The target is an HTH APSES-type domain-containing protein from Rhizopus, and the sequence used here may be only one domain of it. APSES domains are DNA-binding domains found in fungal transcription factors.

Target sequence: MDLNHSRPSLNVVDWEHENTACYQIEARDICVSRRQDNDMVNCTKLLNLAGLSRTRREAILNDEGHRVVARVGSMALKGVWLPLDRAKYLAETYGLTDLLYPLLVNDPSNFLSSQSN

The site combines helix residues (Lys45, Asn48, Arg54, Thr55, Arg57, Glu58, Leu61, Asn62, Met75, Ala76), strand residues (Ile30, Cys31, Val69) and loop residues (Asp29, Ser53, Arg71, Ser74, Lys78). It is rich in positive charge, with a greasy patch around Met75 and one notable acid, Glu58.

The binder is a 94-residue minibinder, and the starting design is the first parent.

Starting binder sequence: QLEELFKELLDFLNYMKDASYSQLESFVDKINSKGYTKKEIRKLIKEAAKKAKNKDEFSEIIADLDKSEEDFDEDFDDFDDYFLELYILLKKNQ

Predicted starting complex, target first:
């Protein structure tokens, strides 16, 4: 019975400019990425997924002290990256925990296989 | 030429609602490769959004693009984000 073949949402992509791989999840046609080398998460895309206005997203991200802005790479990789614990906080705040769960666990690699039943 | 880019952008806003994320990335990469200034791109996005079939859905983006140059946040001034927001709005209206 093939009941729960939802889209496996977690993939790995290379980010050549940063010499690292990223875990990547697609939800609601938006890709959210996590660097494997330092566990930072693209929170520009996380907040796009939350549906917040551009002005609101700017205010939230400018308030973060430990942020890195990536200006090179694919659209999914550009943006403001935050430490994993800050990304978890934002996901919880905006109700995205279940949607992003495979990306935000300690070891996302457990979710790279197809989620067959 | 800016006029050709305007036509392509207007076509994107009117007919690319079924585009994949990869097609959006390719479109944005093409724009980034042309060497236009951020001011030029913001003006073209604003003008194309005003003429698009779904222009009423873009009112917040249009208003944000009308602000004074000093009000744009240089650290967040990534016009890729405007394209992504437009894409999200187009997908919601399917």
């Amino acid at each position: 019975m093939d009941l729960n073949h939802s889209r496996p949402s977690l993939n790995v992509v290379d980010w050549e400019h940063e010499n690292t791989a990223c875990y990547q999840i697609e939800a609601r046609d938006i890709c959210v990425s996590r660097r494997q080398d330092n566990d930072m998460v693209n929170c520009t895309k996380l907040l796009n997924l939350a549906g917040l206005s551009r002005t609101r997203r700017e205010a939230i991200l400018n308030d973060e002290g430990h942020r890195v802005v990536a200006r090179v790479g694919s659209m999914a990789l550009k943006g403001v990256w935050l430490p994993l614990d800050r990304a978890k906080y934002l996901a919880e705040t905006y109700g995205l925990t279940d949607l992003l769960y495979p990306l935000l666990v300690n070891d996302p690699s457990n979710f790279l296989s197809s989620q067959s039943n | 030429q800016l006029e050709e880019l305007f036509k392509e952008l207007l076509d994107f806003l009117n007919y690319m609602k079924d585009a994949s994320y990869s097609q959006l990335e390719s479109f944005v990469d093409k724009i980034n490769s042309k060497g236009y200034t951020k001011k030029e791109i913001r003006k073209l996005i604003k003008e194309a959004a005003k003429k698009a079939k779904n222009k009423d859905e873009f009112s917040e983006i249009i208003a944000d693009l009308d602000k004074s140059e000093e009000d744009f946040d240089e650290d967040f001034d990534d016009f890729d984000d405007y394209f992504l927001e437009l894409y999200i709005l187009l997908k919601k209206n399917q």

Its helix 2 lies against Met75. Its helix 4, the loop after it and helix 5 bring many acidic side chains to the target's arginines. Everything below, structures and outcomes alike, is computed by a model that rates the interface; nothing is measured. Each design carries one substitution on the current parent.

## Design 1: Phe83

The substitution is Phe83 to His, in binder helix 5. In the parent, Phe83 has no steady contact with the target.

Predicted binding after Phe83 to His is much weaker, and the parent stays. The model no longer settles on a reliable placement of the binder. As Phe83 does not touch the target, a likely reason is that its greasy ring supports the binder's own fold, which the more polar His would do less well.

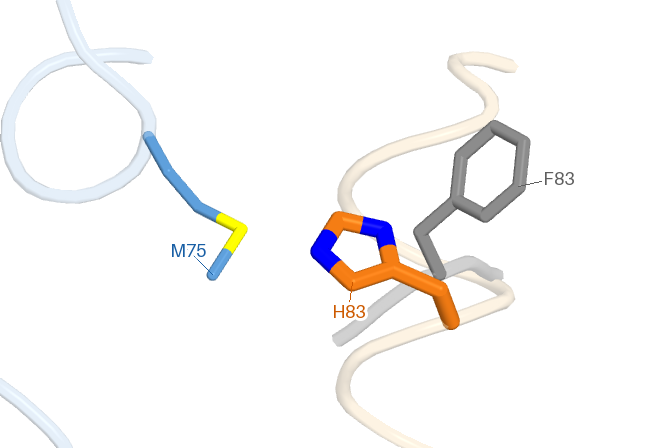
Close-up of Phe83 to His, with the old side chain in gray, the new one in orange and the target's Met75 in blue. The close-ups each come from a single predicted structure, whose polar contacts are dashed; the text follows the consensus of the predictions, so the two can differ.

## Design 2: Lys91

The substitution is Lys91 to Ile, near the end of binder helix 5. Lys91 makes only a marginal contact with the target's Asp29.

Lys91 to Ile: binding is predicted to deteriorate greatly versus the parent, which is kept. No dependable pose emerges. Ile cannot offer the positive charge that suits Asp29, though so slight a contact hardly explains so large a drop.

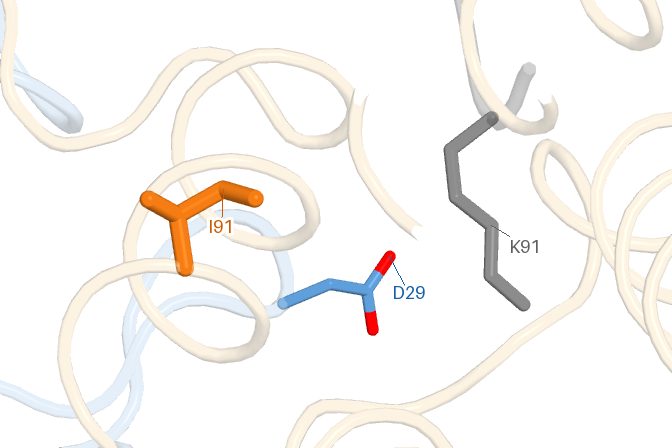
Close-up of Lys91 to Ile, laid onto the parent's pose, with the target's Asp29.

## Design 3: Asp75

The substitution is Asp75 to Gly, in the binder loop before helix 5. Asp75 forms salt bridges with the target's Arg67 and Arg71.

It is predicted binding to the target that is assessed for the Asp75 to Gly variant; the variant binds far less strongly than the parent, which remains in use. The model gives no trustworthy arrangement at the interface. Gly has no side chain to carry the acid, so losing the charge pairing with the two arginines is a plausible cause.

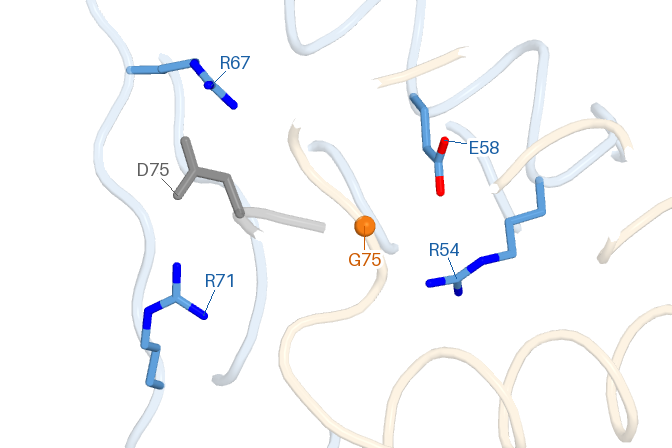
Close-up of Asp75 to Gly, laid onto the parent's pose, with the target's Arg54, Glu58, Arg67 and Arg71.

## Design 4: Glu74

The substitution is Glu74 to Asp, one position earlier in the same binder loop. Glu74 only grazes the target's Arg71.

With Glu74 to Asp in place, the binder is predicted to match the parent, and the parent is retained. Asp74 has no steady target contact. Elsewhere, the binder's Asp77 and Glu85 gain salt bridges with the target's Arg54, while Asp77 also sits near the like-charged Glu58. The charge is unchanged and little contact was at stake, which fits the small effect.

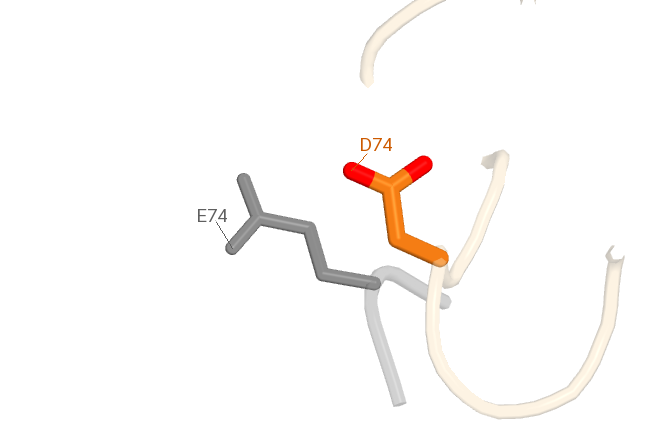
Close-up of Glu74 to Asp, with no target residue near enough to be drawn.

## Design 5: Glu25

The substitution is Glu25 to Arg, in binder helix 2. Glu25 lies against the target's Met75, and its side chain hydrogen-bonds to the backbone of Ala76.

Glu25 to Arg makes predicted binding weaker, so the parent carries on. The interface is no longer modelled with confidence. Arg is longer and reverses the charge, so it probably cannot replace the contacts Glu25 makes.

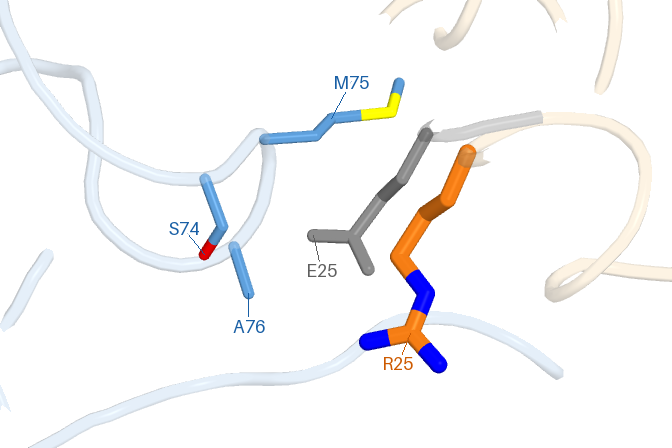
Close-up of Glu25 to Arg, with the target's Ser74, Met75 and Ala76.

## Design 6: Phe76

The substitution is Phe76 to Ile, in the binder loop before helix 5. Phe76 rests against the target's Arg54, Glu58 and Leu61, and its backbone hydrogen-bonds to Arg54.

Predicted binding after Phe76 to Ile is weaker, and the parent is unchanged. Ile76 keeps only the contact with Glu58. The binder's Asp73 also loses its hydrogen bond to Asn62, and Asp75 its salt bridge with Arg67, while Asp77 gains one with Arg54. The smaller, non-aromatic side chain probably covers less of this surface.

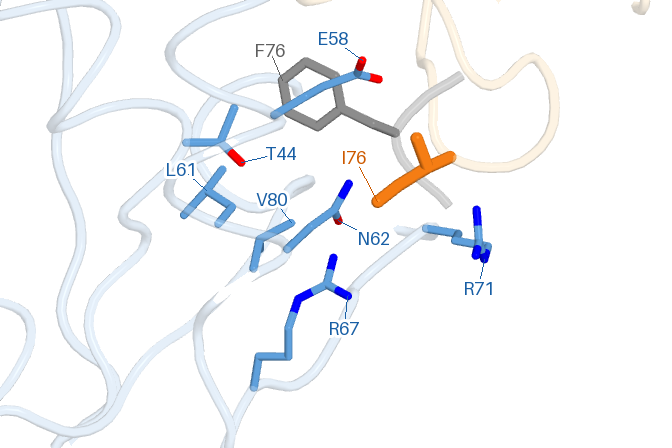
Close-up of Phe76 to Ile, with the target's Thr44, Glu58, Leu61, Asn62, Arg67, Arg71 and Val80.

## Design 7: Asp64

The substitution is Asp64 to Met, in binder helix 4. Asp64 forms a salt bridge with the target's Arg54.

Asp64 to Met: binding is predicted to deteriorate greatly versus the parent, which stays in place. The model cannot place this variant reliably. Met is uncharged, so the loss of the pairing with Arg54 likely contributes.

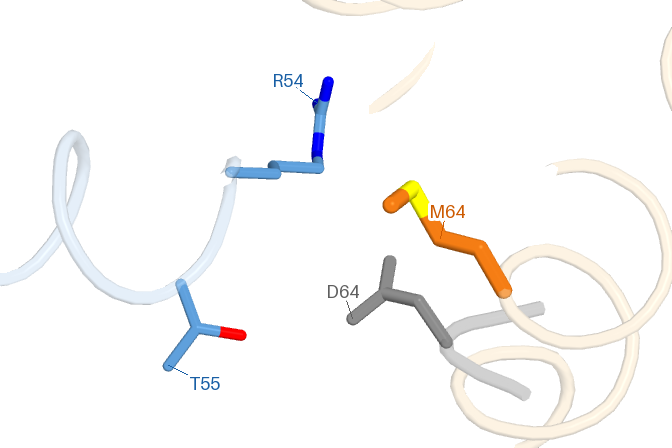
Close-up of Asp64 to Met, with the target's Arg54 and Thr55.

## Design 8: Glu85

The substitution is Glu85 to Asp, in binder helix 5. Glu85 forms a salt bridge with the target's Arg57.

It is predicted binding to the target that is assessed for the Glu85 to Asp variant; the variant binds more strongly than the parent, and becomes the new parent. Asp85 now pairs with both Arg54 and Arg57 and lies against Arg54. The binder's Asp77 also gains a salt bridge with Arg54, while Asp75 loses its link to Arg67. The shorter acid seems to fit between the two arginines better.

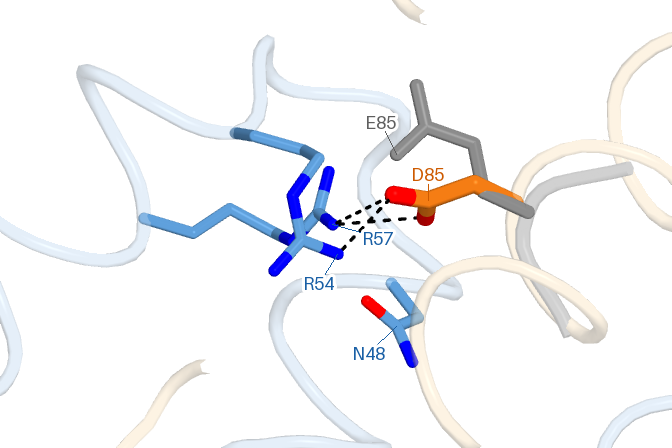
Close-up of Glu85 to Asp, with the target's Asn48, Arg54 and Arg57.

## Design 9: Ile88

The substitution is Ile88 to Ser, in binder helix 5, made like those that follow on the parent carrying Asp85. Ile88 packs against the target's Ile30 and Asn48.

With Ile88 to Ser in place, the binder is predicted to underperform the parent, which is kept. Ser88 hydrogen-bonds to Asn48 but no longer covers Ile30. The binder's Asp64 also loses its salt bridge with Arg54. Small, polar Ser probably gives up greasy contact that one hydrogen bond does not repay.

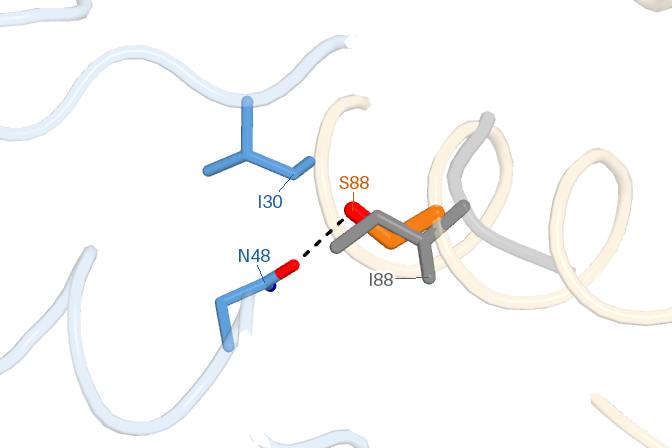
Close-up of Ile88 to Ser, with the target's Ile30 and Asn48.

## Design 10: Glu47

The substitution is Glu47 to Lys, in binder helix 3. Glu47 has no steady contact with the target.

Glu47 to Lys makes predicted binding no different, and the parent stays. Lys47 does not reach the target steadily either. Even a reversed charge appears to matter little this far from the interface.

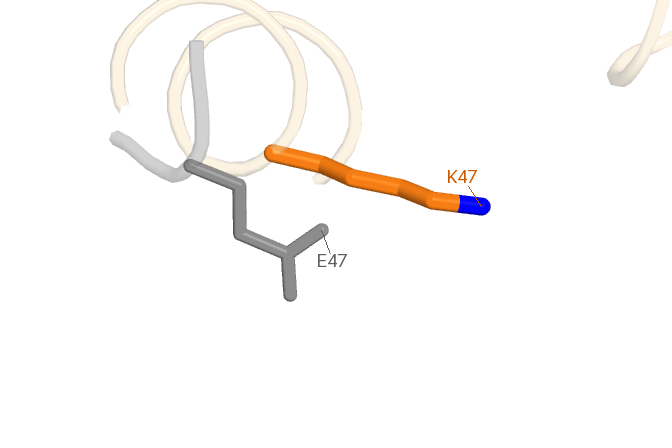
Close-up of Glu47 to Lys, with no target residue near enough to be drawn.

## Design 11: Asp85

The substitution is Asp85 to Tyr, in binder helix 5. Asp85 pairs with the target's Arg54 and Arg57.

Predicted binding after Asp85 to Tyr is much weaker, so Asp85 is retained. The modelled interface loses its certainty. Tyr is bulky and carries no negative charge, so it likely cannot stand in for an acid between two arginines.

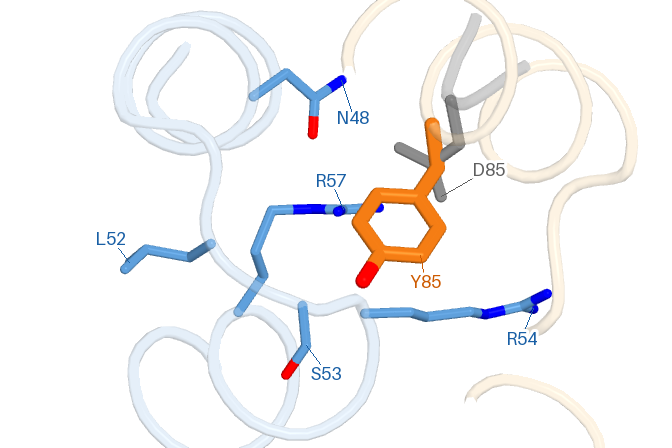
Close-up of Asp85 to Tyr, with the target's Asn48, Leu52, Ser53, Arg54 and Arg57.

## Design 12: Asp73

The substitution is Asp73 to Tyr, in the binder loop after helix 4. Asp73 hydrogen-bonds to the target's Asn62 but sits close to the like-charged Glu58.

Asp73 to Tyr: binding is predicted to deteriorate versus the parent, which is kept. The whole pose shifts. Tyr73 packs against Arg54 and hydrogen-bonds to it, yet the binder's Asp64 and Asp75 lose their salt bridges with Arg54 and Arg71. The new contacts probably do not make up for those lost charge pairs.

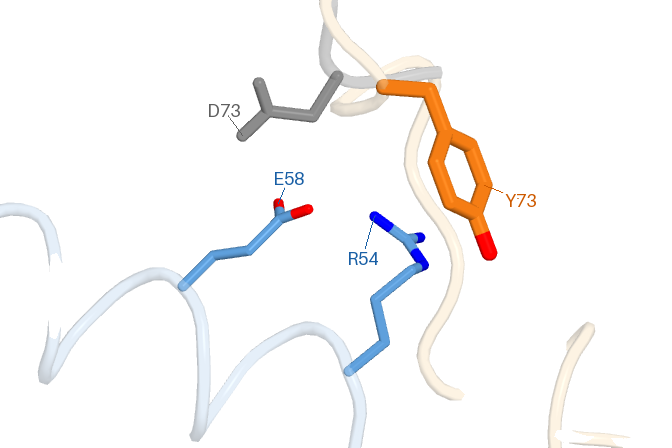
Close-up of Asp73 to Tyr, with the old binder laid onto the new pose and the target's Arg54 and Glu58.

## Design 13: Leu24

The substitution is Leu24 to Ile, in binder helix 2. Leu24 packs against the target's Met75.

It is predicted binding to the target that is assessed for the Leu24 to Ile variant; the variant binds far less strongly than the parent, which continues. The model finds no pose it can trust. Ile is as greasy as Leu and similar in size, so the contacts do not explain so large a fall.

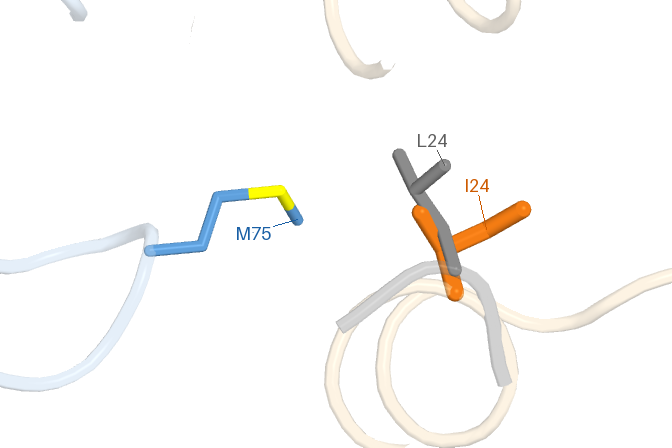
Close-up of Leu24 to Ile, with the target's Met75.

## Design 14: Asp73 again

The substitution is Asp73 to Glu, at the loop position that touches the target's Asn62 and Glu58.

With Asp73 to Glu in place, the binder is predicted to fall far short of the parent, and Asp73 stays. Glu73 holds no steady target contact. The binder's Asp64 loses its salt bridge with Arg54, and Asp78 loses one with the target's Lys78. The charge is the same, so the added length is the likelier problem.

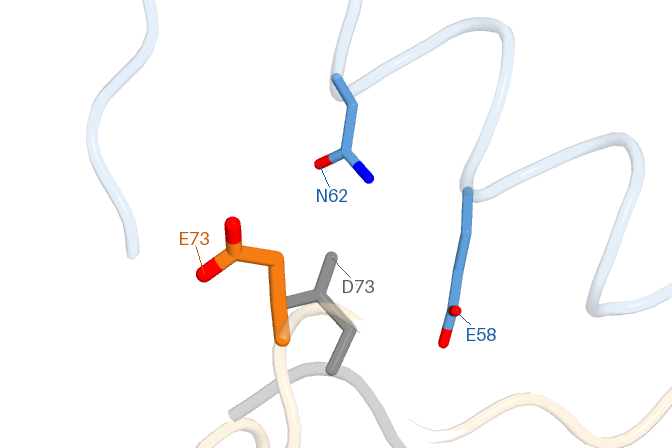
Close-up of Asp73 to Glu, with the target's Glu58 and Asn62.

## Design 15: Lys91 again

The substitution is Lys91 to Arg, where Lys91 marginally contacts the target's Asp29.

Lys91 to Arg makes predicted binding no different, and the parent is unchanged. Arg91 forms a salt bridge with Asp29. The positive charge is preserved, which fits the steady result, but the added contact brings no visible gain.

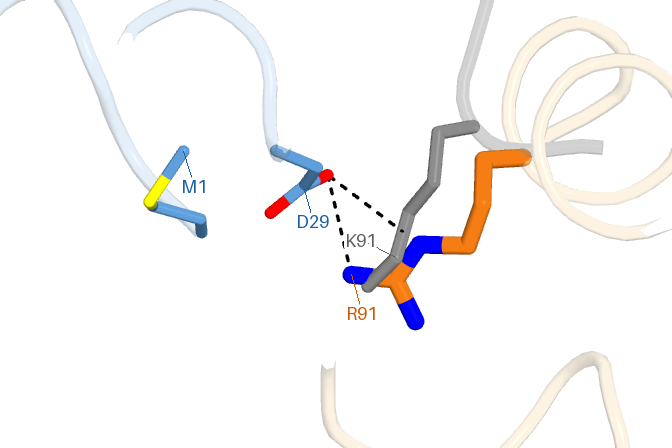
Close-up of Lys91 to Arg, with the target's Met1 and Asp29.

## Design 16: Ile88 again

The substitution is Ile88 to Tyr, where Ile88 packs against the target's Ile30 and Asn48.

Predicted binding after Ile88 to Tyr is much weaker, and Ile88 remains. No firm pose is obtained. Tyr is considerably larger than Ile, and perhaps the space beside Ile30 and Asn48 does not admit it.

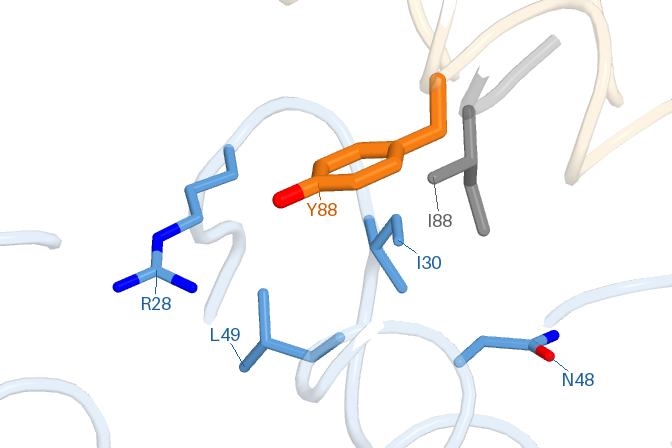
Close-up of Ile88 to Tyr, with the target's Arg28, Ile30, Asn48 and Leu49.

## Design 17: Leu24 again

The substitution is Leu24 to Val, where Leu24 packs against the target's Met75.

Leu24 to Val: binding is predicted to hold steady versus the parent, which is retained with Leu24. Val24 still packs against Met75, and the binder's Ile61 gains contact with Arg54. Keeping a greasy side chain here probably preserves the contact, though that does not account for the result with Ile.

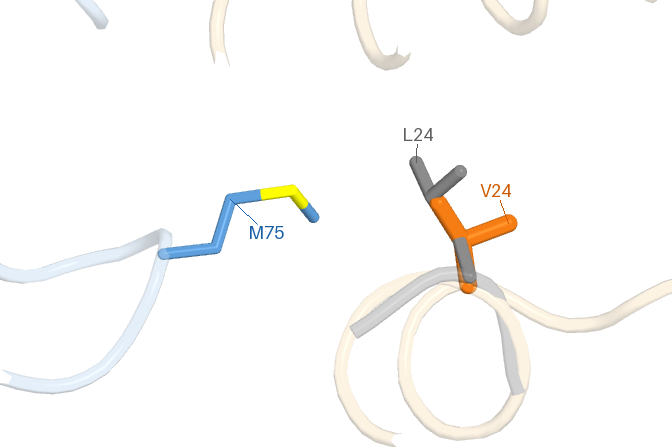
Close-up of Leu24 to Val, with the target's Met75.

## Design 18: Asp81

The substitution is Asp81 to Ser, in binder helix 5. In the current parent, Asp81 has only light contact with the target's Thr44, Lys45, Asn48 and Arg54.

It is predicted binding to the target that is assessed for the Asp81 to Ser variant; the variant binds far more strongly than the parent and replaces it. Ser81 hydrogen-bonds to Arg54 through both its side chain and its backbone, while the binder's Asp78 loses its salt bridge with Lys78. A small polar side chain seems to suit this spot better than another acid.

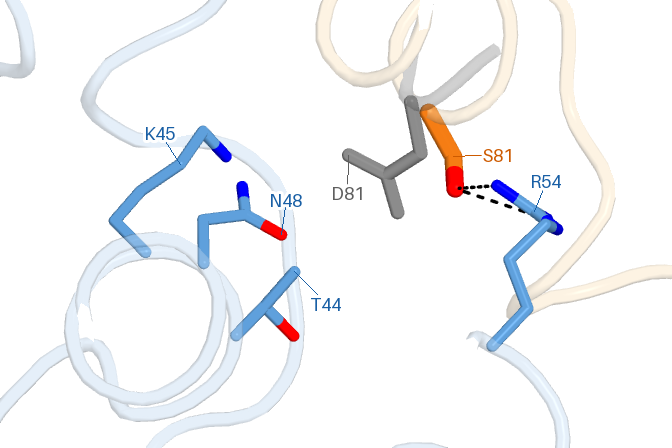
Close-up of Asp81 to Ser, with the target's Thr44, Lys45, Asn48 and Arg54.

## The final design

The overall best is this last design, which carries Glu85 to Asp and Asp81 to Ser. It is predicted to bind far more strongly than the starting design, with a confidently modelled interface.

Final binder sequence: QLEELFKELLDFLNYMKDASYSQLESFVDKINSKGYTKKEIRKLIKEAAKKAKNKDEFSEIIADLDKSEEDFDEDFDDFDSYFLDLYILLKKNQ

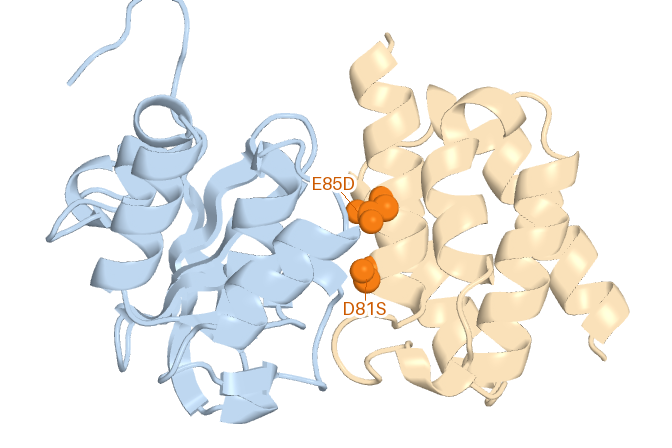
The whole final complex, with the target in pale blue, the binder in pale orange and the side chains that differ from the start as orange spheres.

## What this target wants from a binder

The predictions favor a binder built around the target's Arg54. In the final model, binder Asp64, Asp77 and Asp85 pair with it, Ser81 hydrogen-bonds to it, and Phe76 packs against it. More acid is not always better, however: Asp81 does less than Ser. Length matters too. Asp is favored over Glu at 85, where Tyr fares badly, and at 73, where both Glu and Tyr lose ground. Asp75, facing Arg71, should keep its acid rather than become Gly.

Greasy contacts complete the interface. Position 88 favors Ile, beside the target's Ile30 and Asn48, over small polar Ser or bulky Tyr. Position 76 favors aromatic Phe over Ile. Position 24, against Met75, accepts Leu or Val but not Ile, for reasons the contacts leave open. Nearby, Glu25 is favored over Arg.

Near Asp29, position 91 favors a positive charge: Lys and Arg perform alike, while Ile does poorly. Phe83 is best left alone although it does not touch the target. Positions 47 and 74 tolerated the single change tried at each, so they offer freedom but little expected gain.